Substitutions in an antibody Fv against acyl carrier protein

The target is a bacterial acyl carrier protein: MNTIYEKLKSIITVYLPEDVEVNDITKDSHLMNELNINSAHLVDIVLDIEDEFNIEISNDDIEQMQTVEDAIQAIERKLKD

The starting Fv, with heavy (H:) and light (L:) chains each numbered sequentially, is: VH: EVQLVESGGGLVQPGGSLRLSCAASGFNFSLFAMNWVRQAPGKGLEWVGQIINLGGITTTHYAESVKGRFTISRDDSKNSLYLQMNSLKTEDTAVYYCARLTAGGLAKSYWGQGTTVTVSS VL: DIVMTQTPLSLSVTPGQPASISCKSSQSLLMKDGHNLLNWVLQKPGQSPQRLIYEASNRDSGVPDRFSGSGSGTDFTLKISRVEAEDVGVYYCMQSYDLPTFGQGTKLEIK

Structure prediction before any mutation:
Amino acid sequence: MNTIYEKLKSIITVYLPEDVEVNDITKDSHLMNELNINSAHLVDIVLDIEDEFNIEISNDDIEQMQTVEDAIQAIERKLKD
Amino acid sequence: EVQLVESGGGLVQPGGSLRLSCAASGFNFSLFAMNWVRQAPGKGLEWVGQIINLGGITTTHYAESVKGRFTISRDDSKNSLYLQMNSLKTEDTAVYYCARLTAGGLAKSYWGQGTTVTVSS
Amino acid sequence: DIVMTQTPLSLSVTPGQPASISCKSSQSLLMKDGHNLLNWVLQKPGQSPQRLIYEASNRDSGVPDRFSGSGSGTDFTLKISRVEAEDVGVYYCMQSYDLPTFGQGTKLEIK
Repeated sequence: MNTIYEKLKSIITVYLPEDVEVNDITKDSHLMNELNINSAHLVDIVLDIEDEFNIEISNDDIEQMQTVEDAIQAIERKLKD
Repeated sequence: EVQLVESGGGLVQPGGSLRLSCAASGFNFSLFAMNWVRQAPGKGLEWVGQIINLGGITTTHYAESVKGRFTISRDDSKNSLYLQMNSLKTEDTAVYYCARLTAGGLAKSYWGQGTTVTVSS
Repeated sequence: DIVMTQTPLSLSVTPGQPASISCKSSQSLLMKDGHNLLNWVLQKPGQSPQRLIYEASNRDSGVPDRFSGSGSGTDFTLKISRVEAEDVGVYYCMQSYDLPTFGQGTKLEIK
């Protein structure tokens, strides 16, 4: 079961440029360095995550979010609160 | 309710400096990319620059026409955005808007009412 | 920078008639999942700009359904099916694929 991963993947995919060759996002994927997501779009991803999961993400949380797995763990923590 | 209120506009001579402010309320200011957009008299909208504070890292970008002369900053504790304009030229004459511009989705884009800068001898 | 080109730059329309505005970008605005990061913005006389359409075809809340956006890649269109007096103003396309840039604007007037 990885409903969080699938939802997160669909949010991230909105912001992948068409000419990016990455067809599969993995949990180890680095959001900016490997997925070629610019910082303005990363802000939009964070906002979409907050809305999708009805959680609040802080800048401290973002500092720890470099990979997709980091984002999953942050979401999991916020959902337990 | 989201509000963006610009201030600090005025009349200045070529070569002068001016500092604009934008007071934000009604949203979590610290999470958003903030933009300055200007509109010269009778002309269209021109993006000036953007500032993002994401994960403790501040990133700024500028239109080529203002690089080296304009500096964008923000104070998230005061929900405030700033534009320091140096070495002003007559072509910088415009209404300057503070804007929260989002690429897509659920978060709306908002614009302030603008503040007028006039650069004239 | 991505250059946005609008045509026409001016429209004069009889109330109740349709209007159509074209926007072309110097590179594709299409994202991997098929979305296009293209916005339409309206500036009514004496007012600040406001977003009408996001992702090329999605209306913001409160925008009348007579406004519709279409297009993909580099070619986009804003249509107003029946122009009303309150629709006067300047319409801009704006891309959010990279750092924002605007088209020149299309001034809509009622004749």

All structures and binding effects described here are computed predictions rather than measurements.

The first mutant, H:G104->D, replaces a glycine that lightly brushes target D44. After this substitution, the binder is predicted to lose affinity relative to its parent, the best design so far. No reliable bound structure emerges, but a carboxylate beside D44 would plausibly be repelled. The glycine stays.

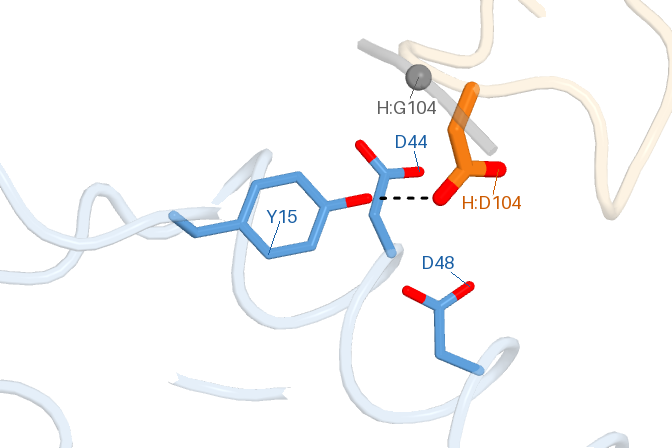
H:G104->D near target Y15, D44 and D48, with the old residue gray, the new one orange and the target residues blue. Here and below, any dashes link polar atoms that lie close in one sampled model; a bond that most other predictions lack is treated as absent in the text.

H:A103->S alters a residue whose backbone hydrogen-bonds to target D44. The mutant's modelled grip is looser than before, so alanine remains. Its placement is too uncertain to show why an added hydroxyl is unfavorable.

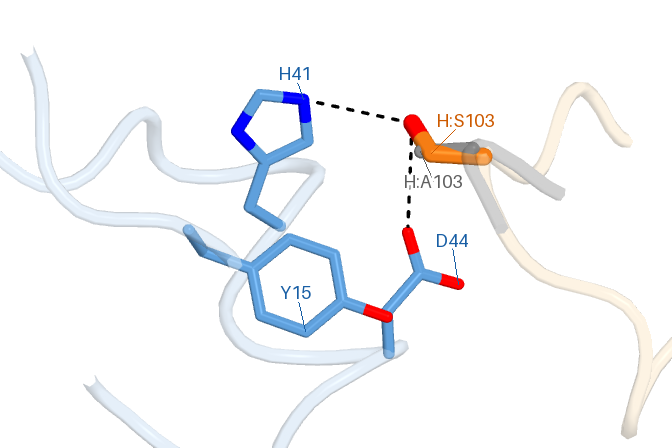
H:A103->S with target Y15, H41 and D44.

H:L31->V shortens a side chain that grazes target V43, L47, E50, I57, N59 and I62. Predicted affinity goes up, and this mutant becomes the parent. Valine packs against target V43, V46 and I62, while H:N28 gains hydrogen bonds to E50 and the I57 backbone, and H:S30 meets N59. The compact side chain probably lets the loop settle onto this nonpolar patch, outweighing packing lost elsewhere at target S39, L47 and D51.

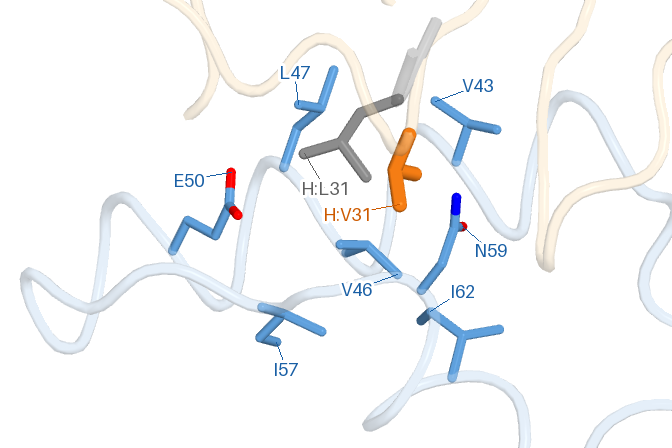
H:L31->V with target residues including V43, V46 and I62.

L:L37->N puts an amide in place of a leucine at the fringe of target V14, Y15 and H41. Computed target engagement is greatly reduced, and leucine is kept. With no dependable complex to inspect, one can only infer that these largely nonpolar and aromatic neighbors prefer a hydrocarbon.

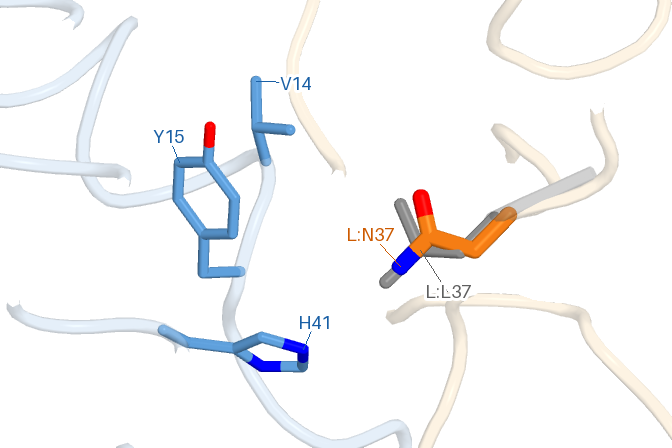
L:L37->N with target V14, Y15 and H41.

H:A103->N returns to the alanine whose backbone bonds to target D44. The binder is expected to show a large loss in affinity, and the parent stands. The bound geometry is unresolved, but serine and asparagine together suggest little tolerance for added size or polarity here.

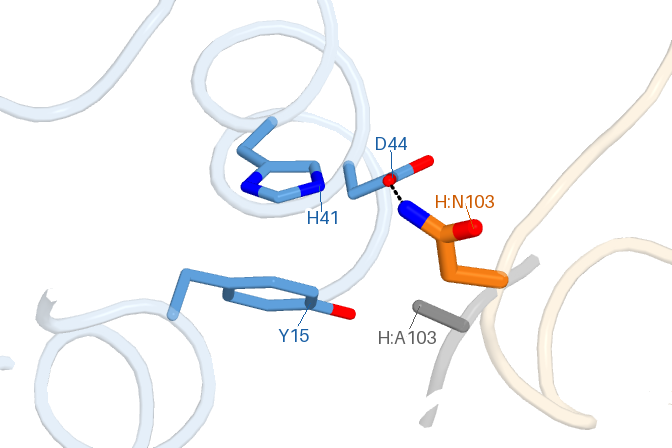
H:A103->N with target Y15, H41 and D44.

L:K32->S removes a lysine that forms a salt bridge with target E21, lies against L16, E18, V20 and E21, and hydrogen-bonds to the L16 and E18 backbones. The predicted grip is tighter, and serine is carried forward. It preserves the backbone pairing with L16 and the packing against L16 and E18, and now bonds to the V20 backbone. A short hydroxyl side chain apparently fits this target loop well enough to offset the lost salt bridge.

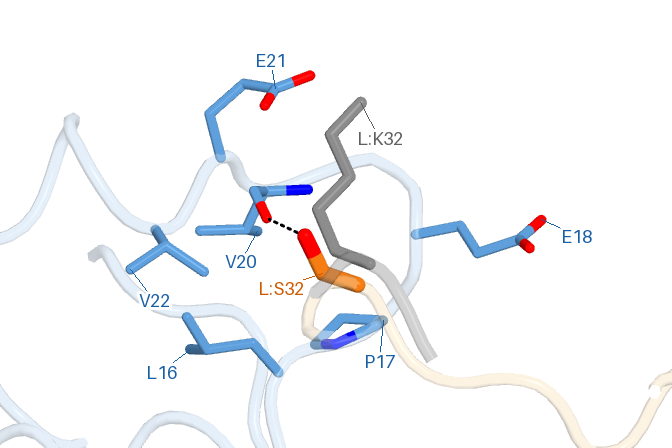
L:K32->S with target residues including L16, E18, V20 and E21.

H:T102->L/L:D33->L replaces a threonine resting against target D44 and an aspartate that touches and hydrogen-bonds to target T13. Predicted affinity goes down, and neither substitution is kept. H:L102 contacts D44 and L47, L:L33 contacts T13 and V22 without the hydrogen bond, and L:S32 gains a bond to the L16 backbone. More nonpolar contact is thus no guarantee of improvement, although the two effects cannot be separated.

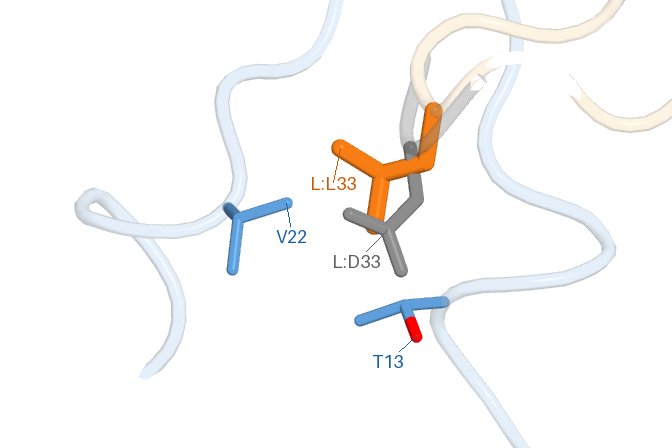
L:D33->L with target T13 and V22.

H:I52->M exchanges a branched side chain seated against target S39 and A40 for a longer, flexible one. Modelled engagement is sharply reduced, so the parent is retained. The mutant cannot be placed with confidence; methionine may reach too far for this close approach to the helix.

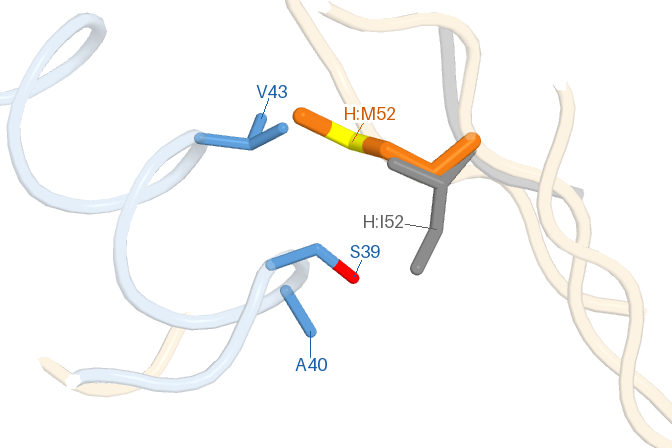
H:I52->M laid onto the parent's pose, with target S39, A40 and V43.

H:L54->I/H:G105->D changes a leucine packed against target S39, L42, V43 and I62, and a glycine skimming target Y15 and D48. The binder is predicted to lose much of its affinity, and the pair is dropped. No trustworthy structure results. Altered branching could spoil the packing, the aspartate could repel D48, or both.

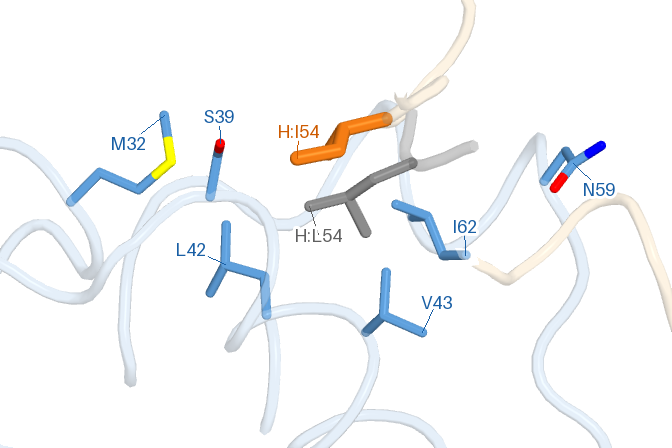
H:L54->I with target residues including S39, L42, V43 and I62.

L:L37->K places a charge where leucine lightly meets target V14, Y15 and H41. The computed grip is far looser, with no well-defined complex, and leucine again stays. Since asparagine and lysine behave alike, this position probably needs nonpolar character, either for the target or to support its own loop.

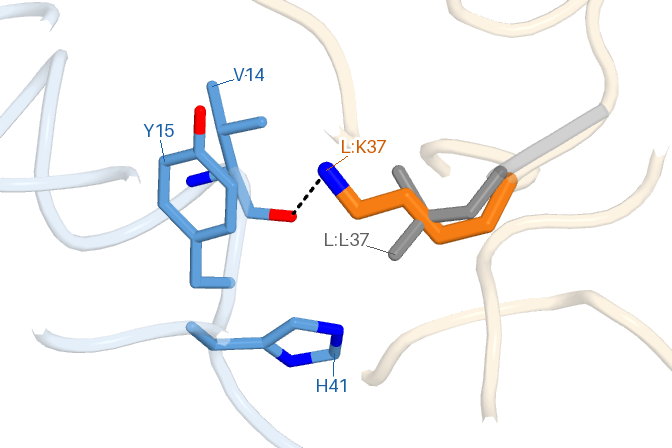
L:L37->K with target V14, Y15 and H41.

H:G55->R adds a long cationic side chain to a glycine whose backbone bonds to target N59. Predicted affinity falls, leaving the parent unchanged. Arginine lies against target I62 and E63 and bonds to the I62 and M65 backbones, while H:V31 gains contact with N59. However, the bonds from this position and H:S30 to N59 disappear, as does that from H:N28 to E50. Accommodating arginine seems to disturb more than it contributes.

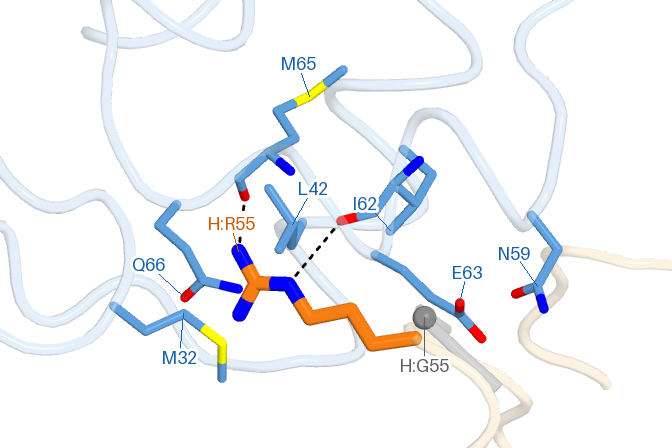
H:G55->R with target residues including N59, I62, E63 and M65.

H:S30->G strips the side chain from a serine that touches target S58 and N59 and bonds to N59 through its backbone. Computed engagement is comparable to that of the parent, which is kept. Glycine preserves the bond, and H:V31 gains contact with N59 as H:G56 loses a backbone bond to it. The main chain appears to matter most at H:30.

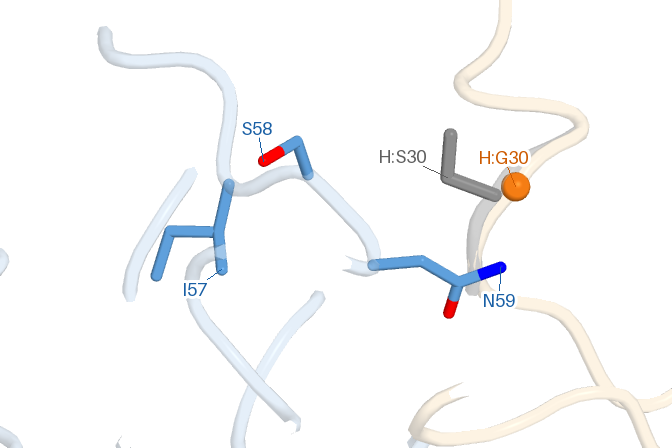
H:S30->G with target I57, S58 and N59.

H:F32->S removes an aromatic ring in only marginal contact with target V43. The binder shows a predicted gain in affinity and becomes the new parent. Serine itself only grazes V43 and L47. Its neighbor H:V31 trades target V43 and V46 for S58 and N59, and H:A33 loosens its contact with V43. The contacts do not clearly explain the gain, though removing bulk may let the loop reseat.

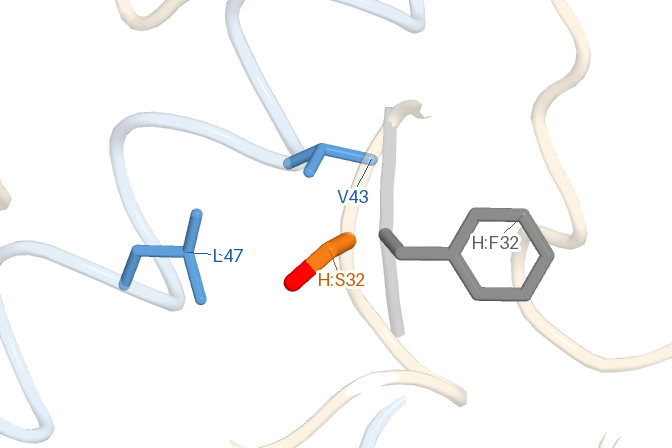
H:F32->S with target V43 and L47.

H:G105->K introduces lysine at the glycine bordering target Y15 and D48. The modelled grip is looser, and glycine is retained. Despite the nearby acid, lysine finds no lasting partner. H:L106 exchanges its backbone bond to D48 for simple packing, and L:D33 loses its bond to T13. Glycine probably helps the loop present its backbone to the target.

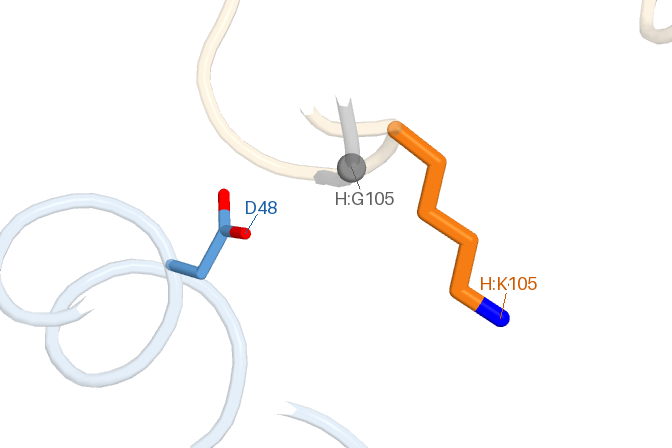
H:G105->K with target D48.

H:I52->L/L:Y97->K changes the isoleucine on target S39 and A40 and a tyrosine that scarcely reaches target N38 and H41. Predicted affinity rises, and both substitutions pass into the parent. H:L52 keeps the same partners, while L:K97 forms a salt bridge with target E18. H:G55 loses its bond to N59, and L:M31 its packing against L16. The new charge pair is a plausible contributor, but neither substitution is tested alone.

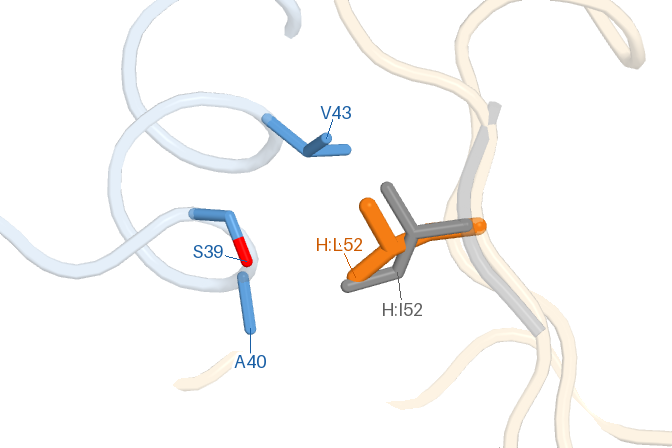
H:I52->L with target S39, A40 and V43.

L:D33->G removes the aspartate that touches and hydrogen-bonds to target T13. Modelled engagement improves, and glycine is carried forward. It only brushes target T13, L16 and V22, but L:M31 regains its packing against L16, and L:S32 trades packing on that residue for hydrogen bonds to the L16 and P17 backbones. Glycine's small size and flexibility likely help its neighbors fit.

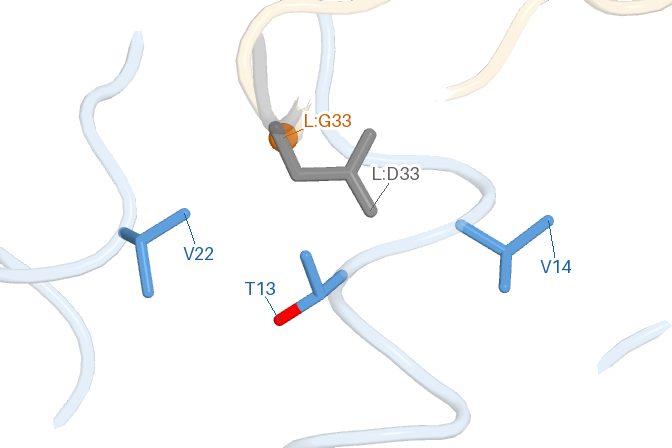
L:D33->G with target T13, V14 and V22.

H:N53->E puts an acid in place of an asparagine in faint contact with target N59. The binder is expected to match the parent in affinity, and the substitution is not adopted. Glutamate makes equally little contact, suggesting a peripheral position.

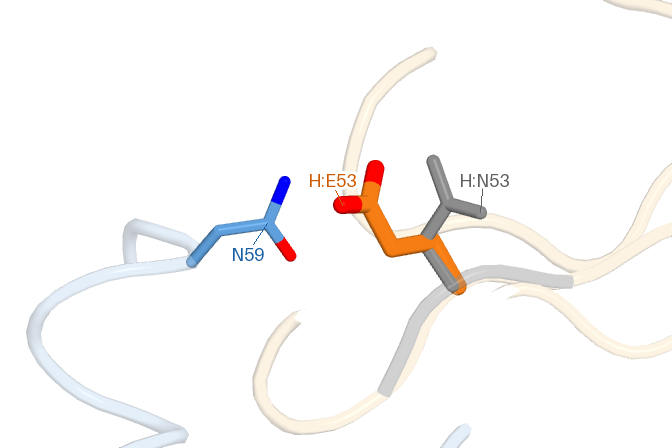
H:N53->E with target N59.

H:A33->P/H:G55->S alters an alanine just touching target V43 and a glycine now just touching target I62 and E63. The predicted grip is no tighter or looser, so the parent stands. Proline packs against V43 and L47, while serine stays at the margin. H:S30 gains a hydrogen bond to N59, and H:L52 loses its packing against S39, so gains and losses may cancel.

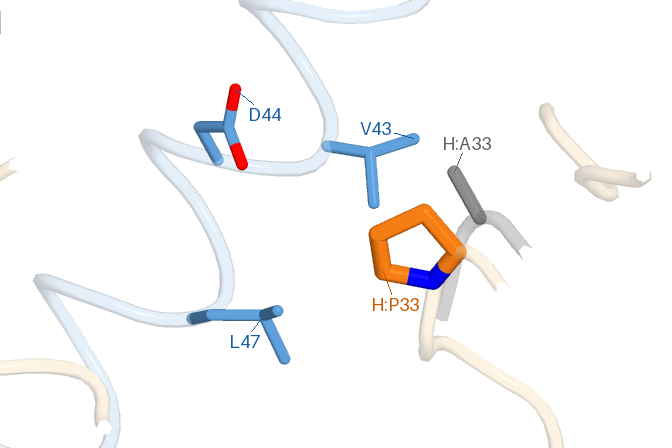
H:A33->P with target V43, D44 and L47.

The best design overall carries H:L31->V/H:F32->S/H:I52->L/L:K32->S/L:D33->G/L:Y97->K. It has a confidently modelled interface and is predicted to bind far better than the starting Fv.

Its sequence is: VH: EVQLVESGGGLVQPGGSLRLSCAASGFNFSVSAMNWVRQAPGKGLEWVGQILNLGGITTTHYAESVKGRFTISRDDSKNSLYLQMNSLKTEDTAVYYCARLTAGGLAKSYWGQGTTVTVSS VL: DIVMTQTPLSLSVTPGQPASISCKSSQSLLMSGGHNLLNWVLQKPGQSPQRLIYEASNRDSGVPDRFSGSGSGTDFTLKISRVEAEDVGVYYCMQSKDLPTFGQGTKLEIK

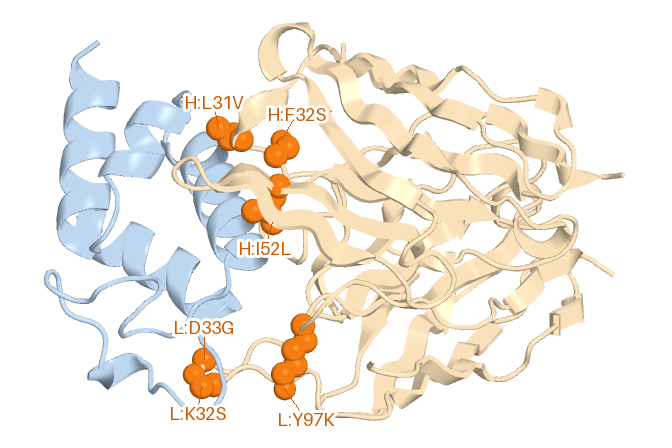
The whole final complex, with the target pale blue, the binder pale orange and the side chains that differ from the start as orange spheres.

The predictions favor a binder that meets this target's acidic helix with backbone hydrogen bonds, from H:A103 to D44, H:L106 to D48, and H:A107 to D48 and D51. That loop does best with alanine at H:103 and glycines at H:104 and H:105. Branched nonpolar side chains supply packing, with H:V31 on target S58, N59 and I62, H:L52 on S39 and A40, and H:L54 on S39, L42 and I62. Beside them, H:N28 bonds to target E50 and I57, the H:S30 backbone bonds to N59, and serine is preferred to phenylalanine at H:32.

In the light chain, the predictions favor L:M31 against target Y15 and L16, a small hydroxyl at L:32 to bond with the target loop's backbone, and glycine at L:33. Leucine is preferred at L:37, and the best design pairs L:K97 with target E18. They disfavor larger polar or charged residues at H:103 through H:105 and polar ones at L:37, as well as methionine at H:52 and arginine at H:55.